Nanobody mutants against a cyanobacterial DUF2605 protein

The target was a DUF2605 domain-containing protein from Cyanophyceae.

Target sequence: MVPAEIPNDPELLKTILAPLLDDFSYWFERSLSALKKEQLSFMSPQEQETFMERIQQAQAEVNATKSLFNATGGHAGIEMKVLMPWHQLVRECWGVAQKNRQSKTS

Starting nanobody, numbered sequentially along the chain: EVQLVESGGGLVQPGGSLTLSCAASGSNFSFYYMAWYRQAPGKKRELVAGISNFGSTGYMDSVKGRFTISRDNAKNSVYLQMNSLRAEDTAVYYCAAPDRDDFSIIYWGQGTLVTVSS

A model of the two together, with the target as the first chain:
Amino acid sequence: MVPAEIPNDPELLKTILAPLLDDFSYWFERSLSALKKEQLSFMSPQEQETFMERIQQAQAEVNATKSLFNATGGHAGIEMKVLMPWHQLVRECWGVAQKNRQSKTS
Amino acid sequence: EVQLVESGGGLVQPGGSLTLSCAASGSNFSFYYMAWYRQAPGKKRELVAGISNFGSTGYMDSVKGRFTISRDNAKNSVYLQMNSLRAEDTAVYYCAAPDRDDFSIIYWGQGTLVTVSS
């Protein structure tokens, strides 16, 4: 297998990675907005503050990556291992939001 | 790591529609980004559409508004709905998955032929 050295398909990188980075920004921003409005019944204030700090840090990382990706015209390579913590955090945010909706209906 | 098998190709008239399917096997399908490429006779293989593991989609300009990529992680499958087909859409269509660790490495299916002819 020969690794393609080019950003060998800048359209692939732009087509897949760019919308993904926008998705991360969207979900982190949406989650932070919700957490700032309400103390969740199943988290202590410190647990919620720590969770919000994790989301804020991830959002900063995503924004820096978007800036680099845009500045290089889509040629900057990004490894999946850099993305995996962000995927995990989005799943946590979704789980928290679902649990909060459930706690309000019972 | 992942094996991909396309199906659904065939002969269709201009203006017609066709749905391609791609079955993936291997572990951790839900972590892969997926794409469709095509290669017309005498041309380079070109990207058509991509979809992230969250389901976010992107399209090349030549197919925007006519093609829709989607995925079903429970079935380990990716689809390409092709509408308003044109003669220039004639090609072998390939399902593709960029490597989870390095987007410059791409796993390919064997392809399915789509012919758009009046």

No experiment stands behind these structures or binding outcomes; all are computed predictions.

1. The F103W mutant was predicted to bind the target better than the starting design, and it became the parent. Phe103, in the binder's CDR3, had rested against target Leu13 and Met80. Tryptophan kept both contacts and added target Leu12, suggesting that its larger ring covered more of this hydrophobic patch. Elsewhere, binder Phe31 met target Arg91, and binder Ser56 met target Leu20.

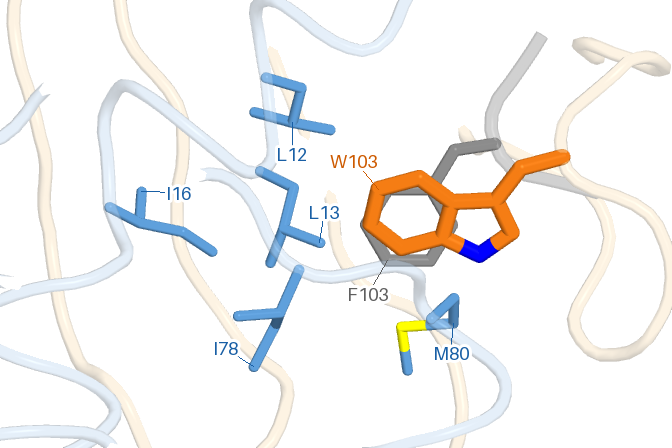
F103W beside target Leu12, Leu13, Ile16 and Met80, with the old side chain gray, the new one orange and target residues blue. Throughout, dashed lines are the polar contacts of just the one model drawn; some don't hold up in repeat predictions, and the text doesn't count them.

2. As a variant of the parent, S56Y was a far weaker binder in the prediction. Ser56, in CDR2, had touched target Leu20 and hydrogen-bonded to target Asp23. With tyrosine, no reliable complex emerged. Its hydroxyl lies much farther from the backbone, so it probably could not replace the serine's bond, and the ring may have crowded the helix.

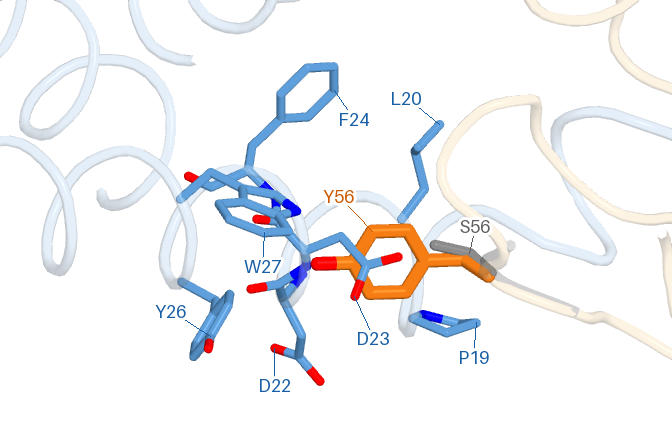
S56Y overlaid on the parent's pose, near target Pro19, Leu20, Asp23 and Trp27.

3. The predicted change in binding for A35R, G50A and S104N together was a large decrease. Binder Ala35 had sat against target Leu12, while binder Gly50 grazed target Leu12 and Ile16, and binder Ser104 brushed the target's N-terminal loop. The mutant could not be placed with confidence. A long, charged arginine beside a leucine was a plausible cause, but none of the three mutations was tested alone.

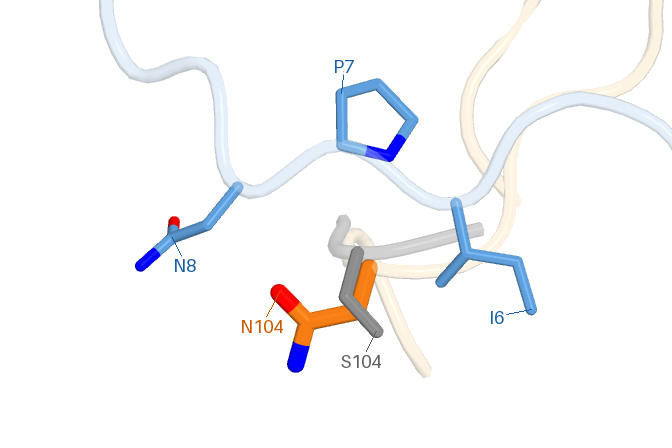
S104N overlaid on the parent's pose, near target Ile6, Pro7 and Asn8.

4. The S104I mutant was expected to bind less avidly than the parent. The CDR3 serine had made only glancing contact with target Glu5, Ile6 and Pro7, and the mutant's binding mode was uncertain. Such light contacts did not explain the loss, although a branched side chain may have disturbed the shape of CDR3.

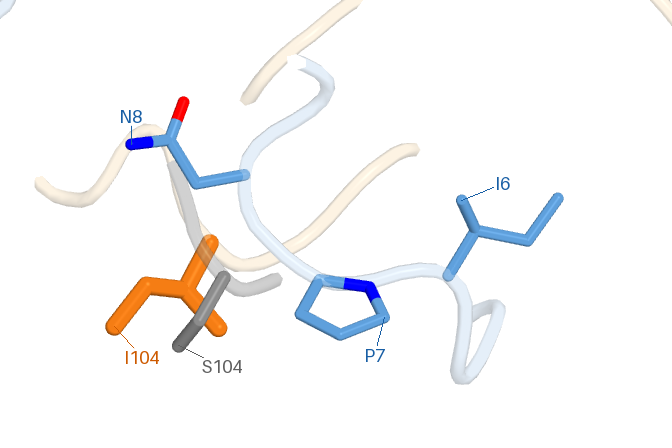
S104I beside target Ile6, Pro7 and Asn8.

5. With S56T and P98W, computed affinity sank far below the parent's. Binder Ser56 had bonded to target Asp23, and Pro98 in CDR3 had lain against target Leu12. No dependable structure showed what replaced these contacts. Threonine retains a hydroxyl, but its extra methyl group, the bulk of the tryptophan, or both may have spoiled the fit.

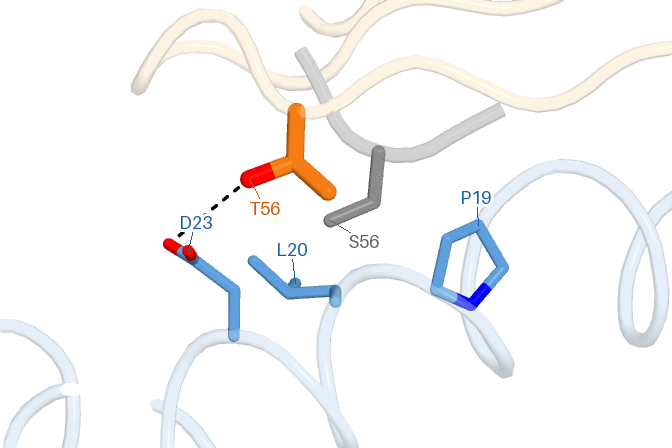
S56T beside target Pro19, Leu20 and Asp23.

6. The mutant carrying S56I, T57M and Y107R was predicted to bind much worse, and its position on the target was unresolved. Isoleucine removed the hydroxyl that had bonded to target Asp23. Binder Thr57 had only skimmed target Ile16 and Pro19, and binder Tyr107 had no lasting contact. The lost bond was therefore a reasonable suspect, though its effect was not isolated.

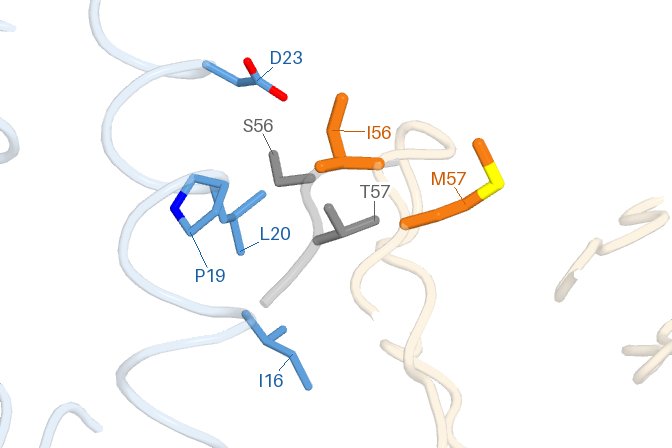
S56I and T57M beside target Ile16, Pro19, Leu20 and Asp23.

7. Set against the parent, F54G was modelled as a far weaker binder. Phe54, in CDR2, had nestled among target Leu20, Asp23, Phe24, His87 and Trp94, bridging two helical segments. Glycine left no side chain to fill this largely hydrophobic, aromatic site, which probably explained why no convincing complex formed.

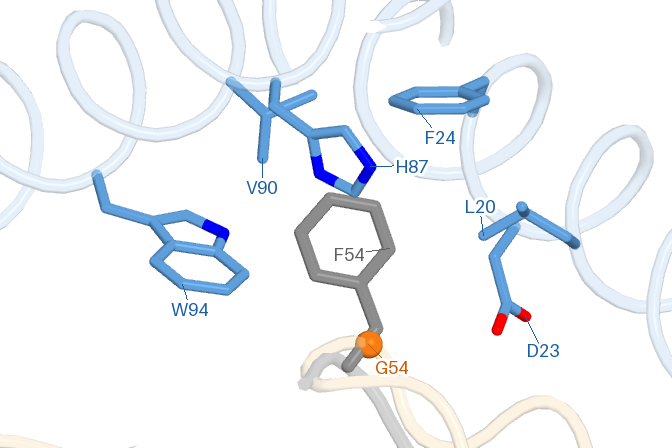
F54G overlaid on the parent's pose, among target Leu20, Phe24, His87 and Trp94.

8. For F54V, G58M and I106F together, predicted binding showed a large decrease, with no trustworthy placement of the nanobody. Valine is hydrophobic but probably too short to span the site between target Leu20 and Trp94. Binder Gly58 had lightly touched target Thr15 and Ile16, and binder Ile106 had no stable contact. Added bulk at either position could also have contributed.

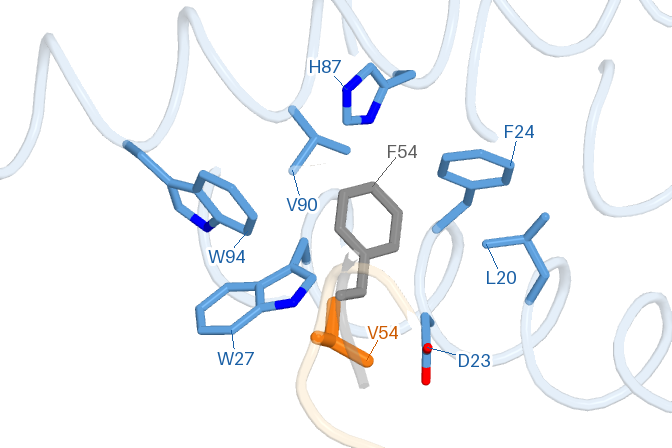
F54V among target Leu20, Phe24, Trp27, His87 and Trp94.

9. The mutant with S52T and D101Y was expected to bind more avidly, and both mutations were carried forward. In CDR2, Ser52 had just reached target Ile16 and Leu20, whereas Thr52 packed against target Pro19 and Leu20 and hydrogen-bonded to target Asp23. In CDR3, Asp101 had lacked a steady partner, whereas Tyr101 lay against target Met84. Binder Phe54 also gained target Trp27, though binder Ala35 and Ser56 lost some packing. Both mutations brought nonpolar surface to nonpolar partners, so either could have supplied the gain.

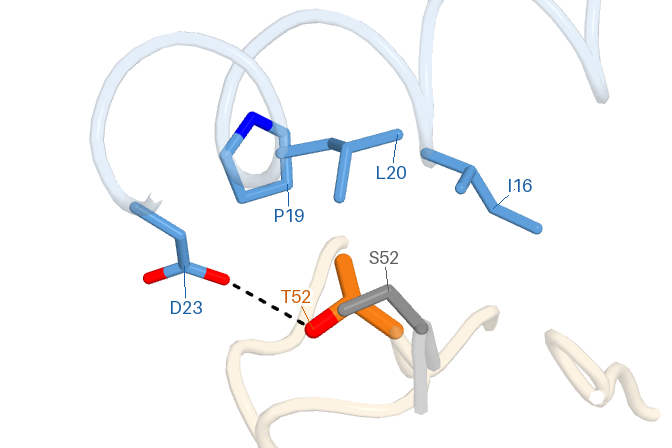
S52T beside target Ile16, Pro19, Leu20 and Asp23.

10. The F54D mutant's computed affinity fell far below that of the new parent. The phenyl ring had been surrounded by target Leu20, Asp23, Phe24, Trp27, His87, Val90 and Trp94, and aspartate gave no credible bound structure. It presumably both forfeited that packing and brought a negative charge into a greasy site next to target Asp23.

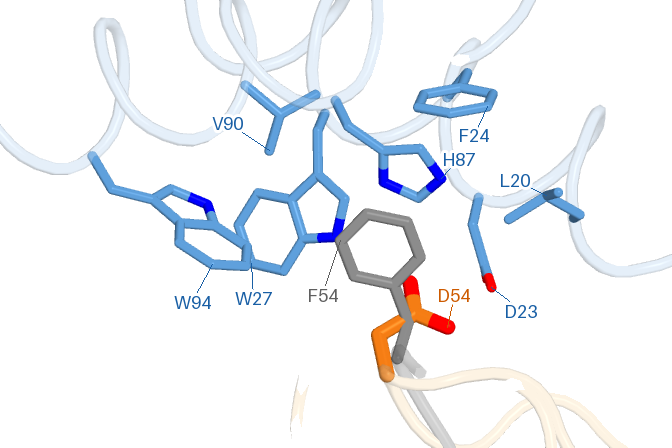
F54D overlaid on the parent's pose, among target Leu20, Asp23, Phe24 and Trp94.

11. The W103L mutant was predicted to bind about as well as the parent and was not retained. Leucine preserved the tryptophan's contacts with target Leu13 and Met80 but lost target Ile16, and binder Tyr37 no longer packed against target Asp9. The patch apparently accepted a sizeable aliphatic side chain in place of an aromatic one.

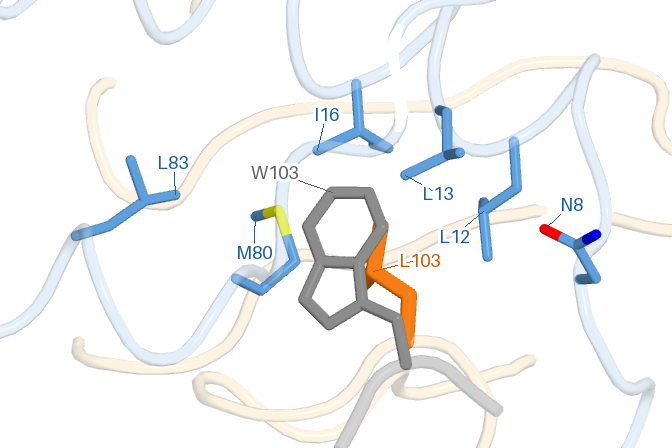
W103L beside target Leu13, Ile16, Met80 and Leu83.

12. Relative to the parent, P98I was a stronger binder in the model, and it was kept. Proline had packed against target Leu12, which isoleucine only grazed as the nanobody shifted. Binder Asp61 formed a salt bridge with target Lys14, and binder Met60 reached target Thr15. However, binder Tyr37 lost its hold on target Asp9, binder Trp103 left target Leu13, and binder Glu46 approached the like-charged target Glu11. These mixed changes offered no clear explanation of the gain.

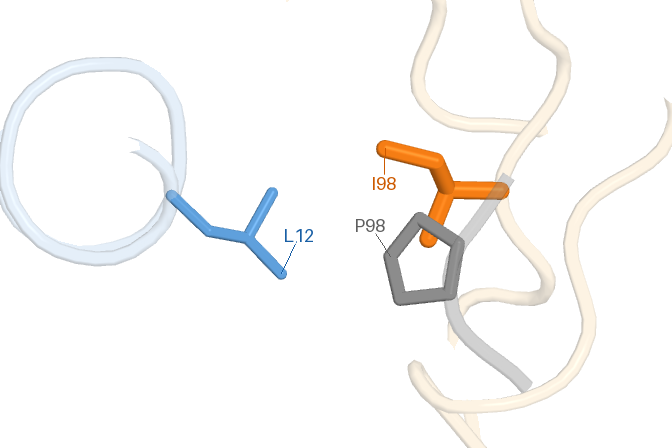
P98I beside target Leu12.

13. The predicted effect of S30E, Y33I and W103F together was an increase in binding, making this mutant the parent. Binder position 30 had no steady contact before or after. In CDR1, Ile33 gave up the tyrosine's hydrogen bond to target His87 and only brushed target Ile16 and Leu20. Phe103 lay against target Leu13, Ile16, Leu17, Leu20 and Met80, whereas tryptophan had extended to target Ile6 and Pro7. The pose shifted again, restoring the bond from binder Tyr37 to target Asp9 and removing both the salt bridge and the like-charge pairing. No single mutation could be credited.

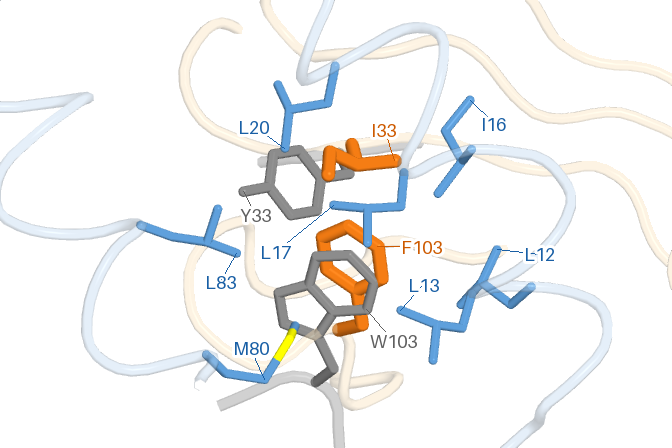
W103F and Y33I beside target Leu13, Ile16, Leu17, Leu20 and Met80.

14. The Y107R mutant was expected to bind about as avidly as the parent, which stayed in place. Neither side chain made lasting contact from this CDR3 position. That tolerance suggested the loss in mutant 6 had come from its CDR2 mutations, although the parent there was different.

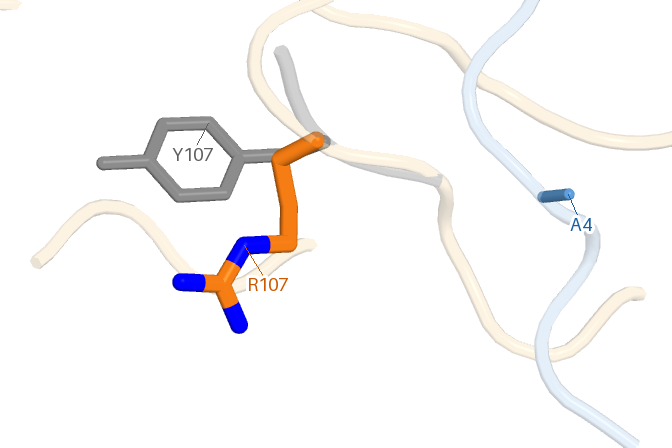
Y107R shown with target Ala4.

15. With I98T, R100G and F103A, modelled affinity dropped far below the parent's, and no well-defined complex remained. Binder Ile98 had rested on target Leu12, binder Arg100 on target His87, and binder Phe103 across the leucine-rich patch. Three packing side chains in CDR3 were thus trimmed at once, which probably stripped away too much contact surface.

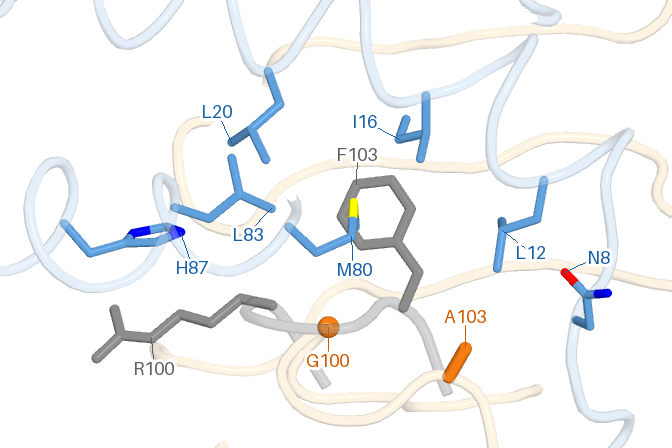
F103A and R100G overlaid on the parent's pose, near target Ile16, Leu20, Met80 and His87.

16. The F54Y mutant was predicted to bind about as well as the parent and was not adopted. Tyrosine kept most of the phenylalanine's contacts, lost target Trp27 and added a hydrogen bond to target His87. The shared aromatic ring seemed to be what mattered, since the hydroxyl brought no net benefit.

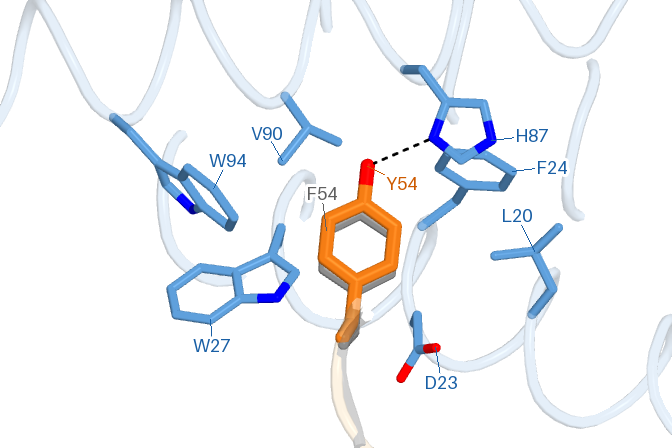
F54Y among target Phe24, Trp27, His87, Val90 and Trp94.

17. As a variant of the parent, I33L with F54G was computed to be a much weaker binder. Binder Leu33 lost the isoleucine's faint contacts with target Ile16 and Leu20. Binder Gly54 made a backbone hydrogen bond to target Asp23, but binder Ser56 lost its own. Binder Phe31 and Asn53 now touched target Trp94, apparently without making up for the missing ring, in keeping with F54G alone.

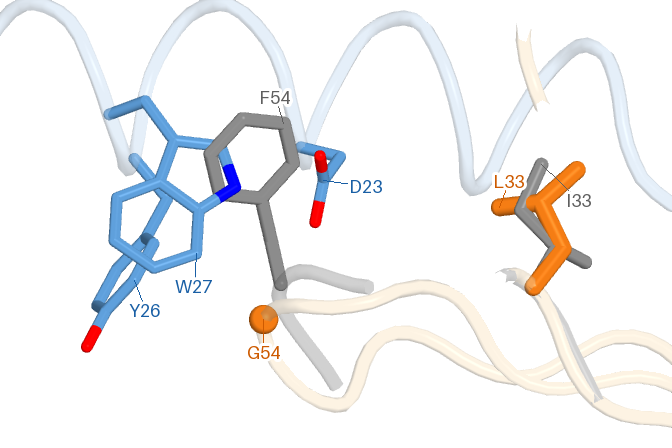
F54G and I33L near target Asp23, Tyr26 and Trp27, with the parent overlaid on the mutant's pose.

18. The predicted change in binding for D102Y was a decrease. In CDR3, aspartate had skimmed target Met80, and tyrosine merely skimmed target Met84. Binder Tyr37 lost its bond and packing with target Asp9, and binder Thr52 lost target Ile16. These losses may have outweighed new contacts from binder Ile33 to target Ile16 and from binder Phe103 to target Leu83.

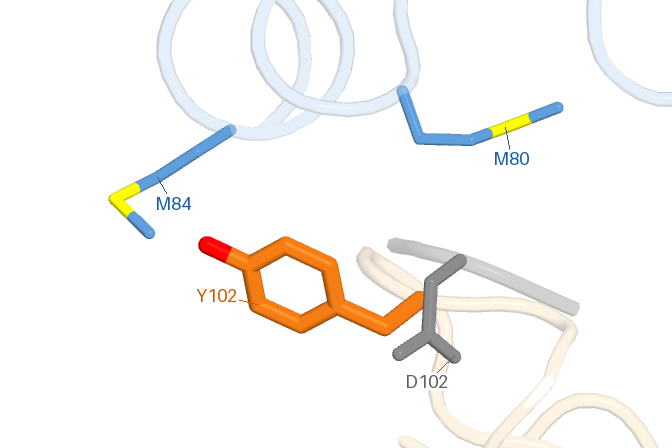
D102Y beside target Met80 and Met84.

The best design overall was mutant 13, predicted to bind far better than the start. It carried S30E, Y33I, S52T, P98I and D101Y, with position 103 returned to phenylalanine.

Final nanobody: EVQLVESGGGLVQPGGSLTLSCAASGSNFEFYIMAWYRQAPGKKRELVAGITNFGSTGYMDSVKGRFTISRDNAKNSVYLQMNSLRAEDTAVYYCAAIDRYDFSIIYWGQGTLVTVSS

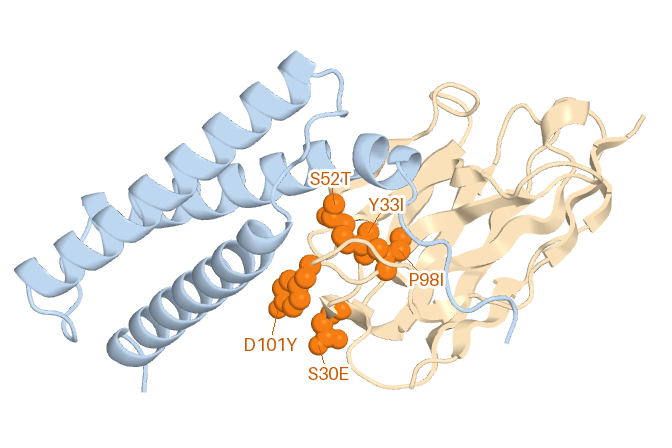
The final complex, with the target pale blue, the binder pale orange and side chains that differ from the start as orange spheres.

The predictions favored a binder with two hydrophobic anchors on the target's helices. Binder position 54 called for an aromatic ring, phenylalanine or tyrosine, among target Leu20, Phe24, His87, Val90 and Trp94. Binder position 103 suited a large nonpolar side chain near target Leu13 and Met80, with phenylalanine, tryptophan or leucine serving according to the background. Small hydroxyl residues, binder Thr52 and Ser56, satisfied target Asp23. In support, binder Ile98 met target Leu12, binder Arg100 and Tyr101 covered target His87 and Met84, and framework Tyr37, Leu47 and Met60 held the target stretch from Asp9 to Thr15. The predictions disfavored glycine or aspartate at binder position 54, tyrosine at 56 or 102, isoleucine at 104, and trimming several CDR3 contact residues together.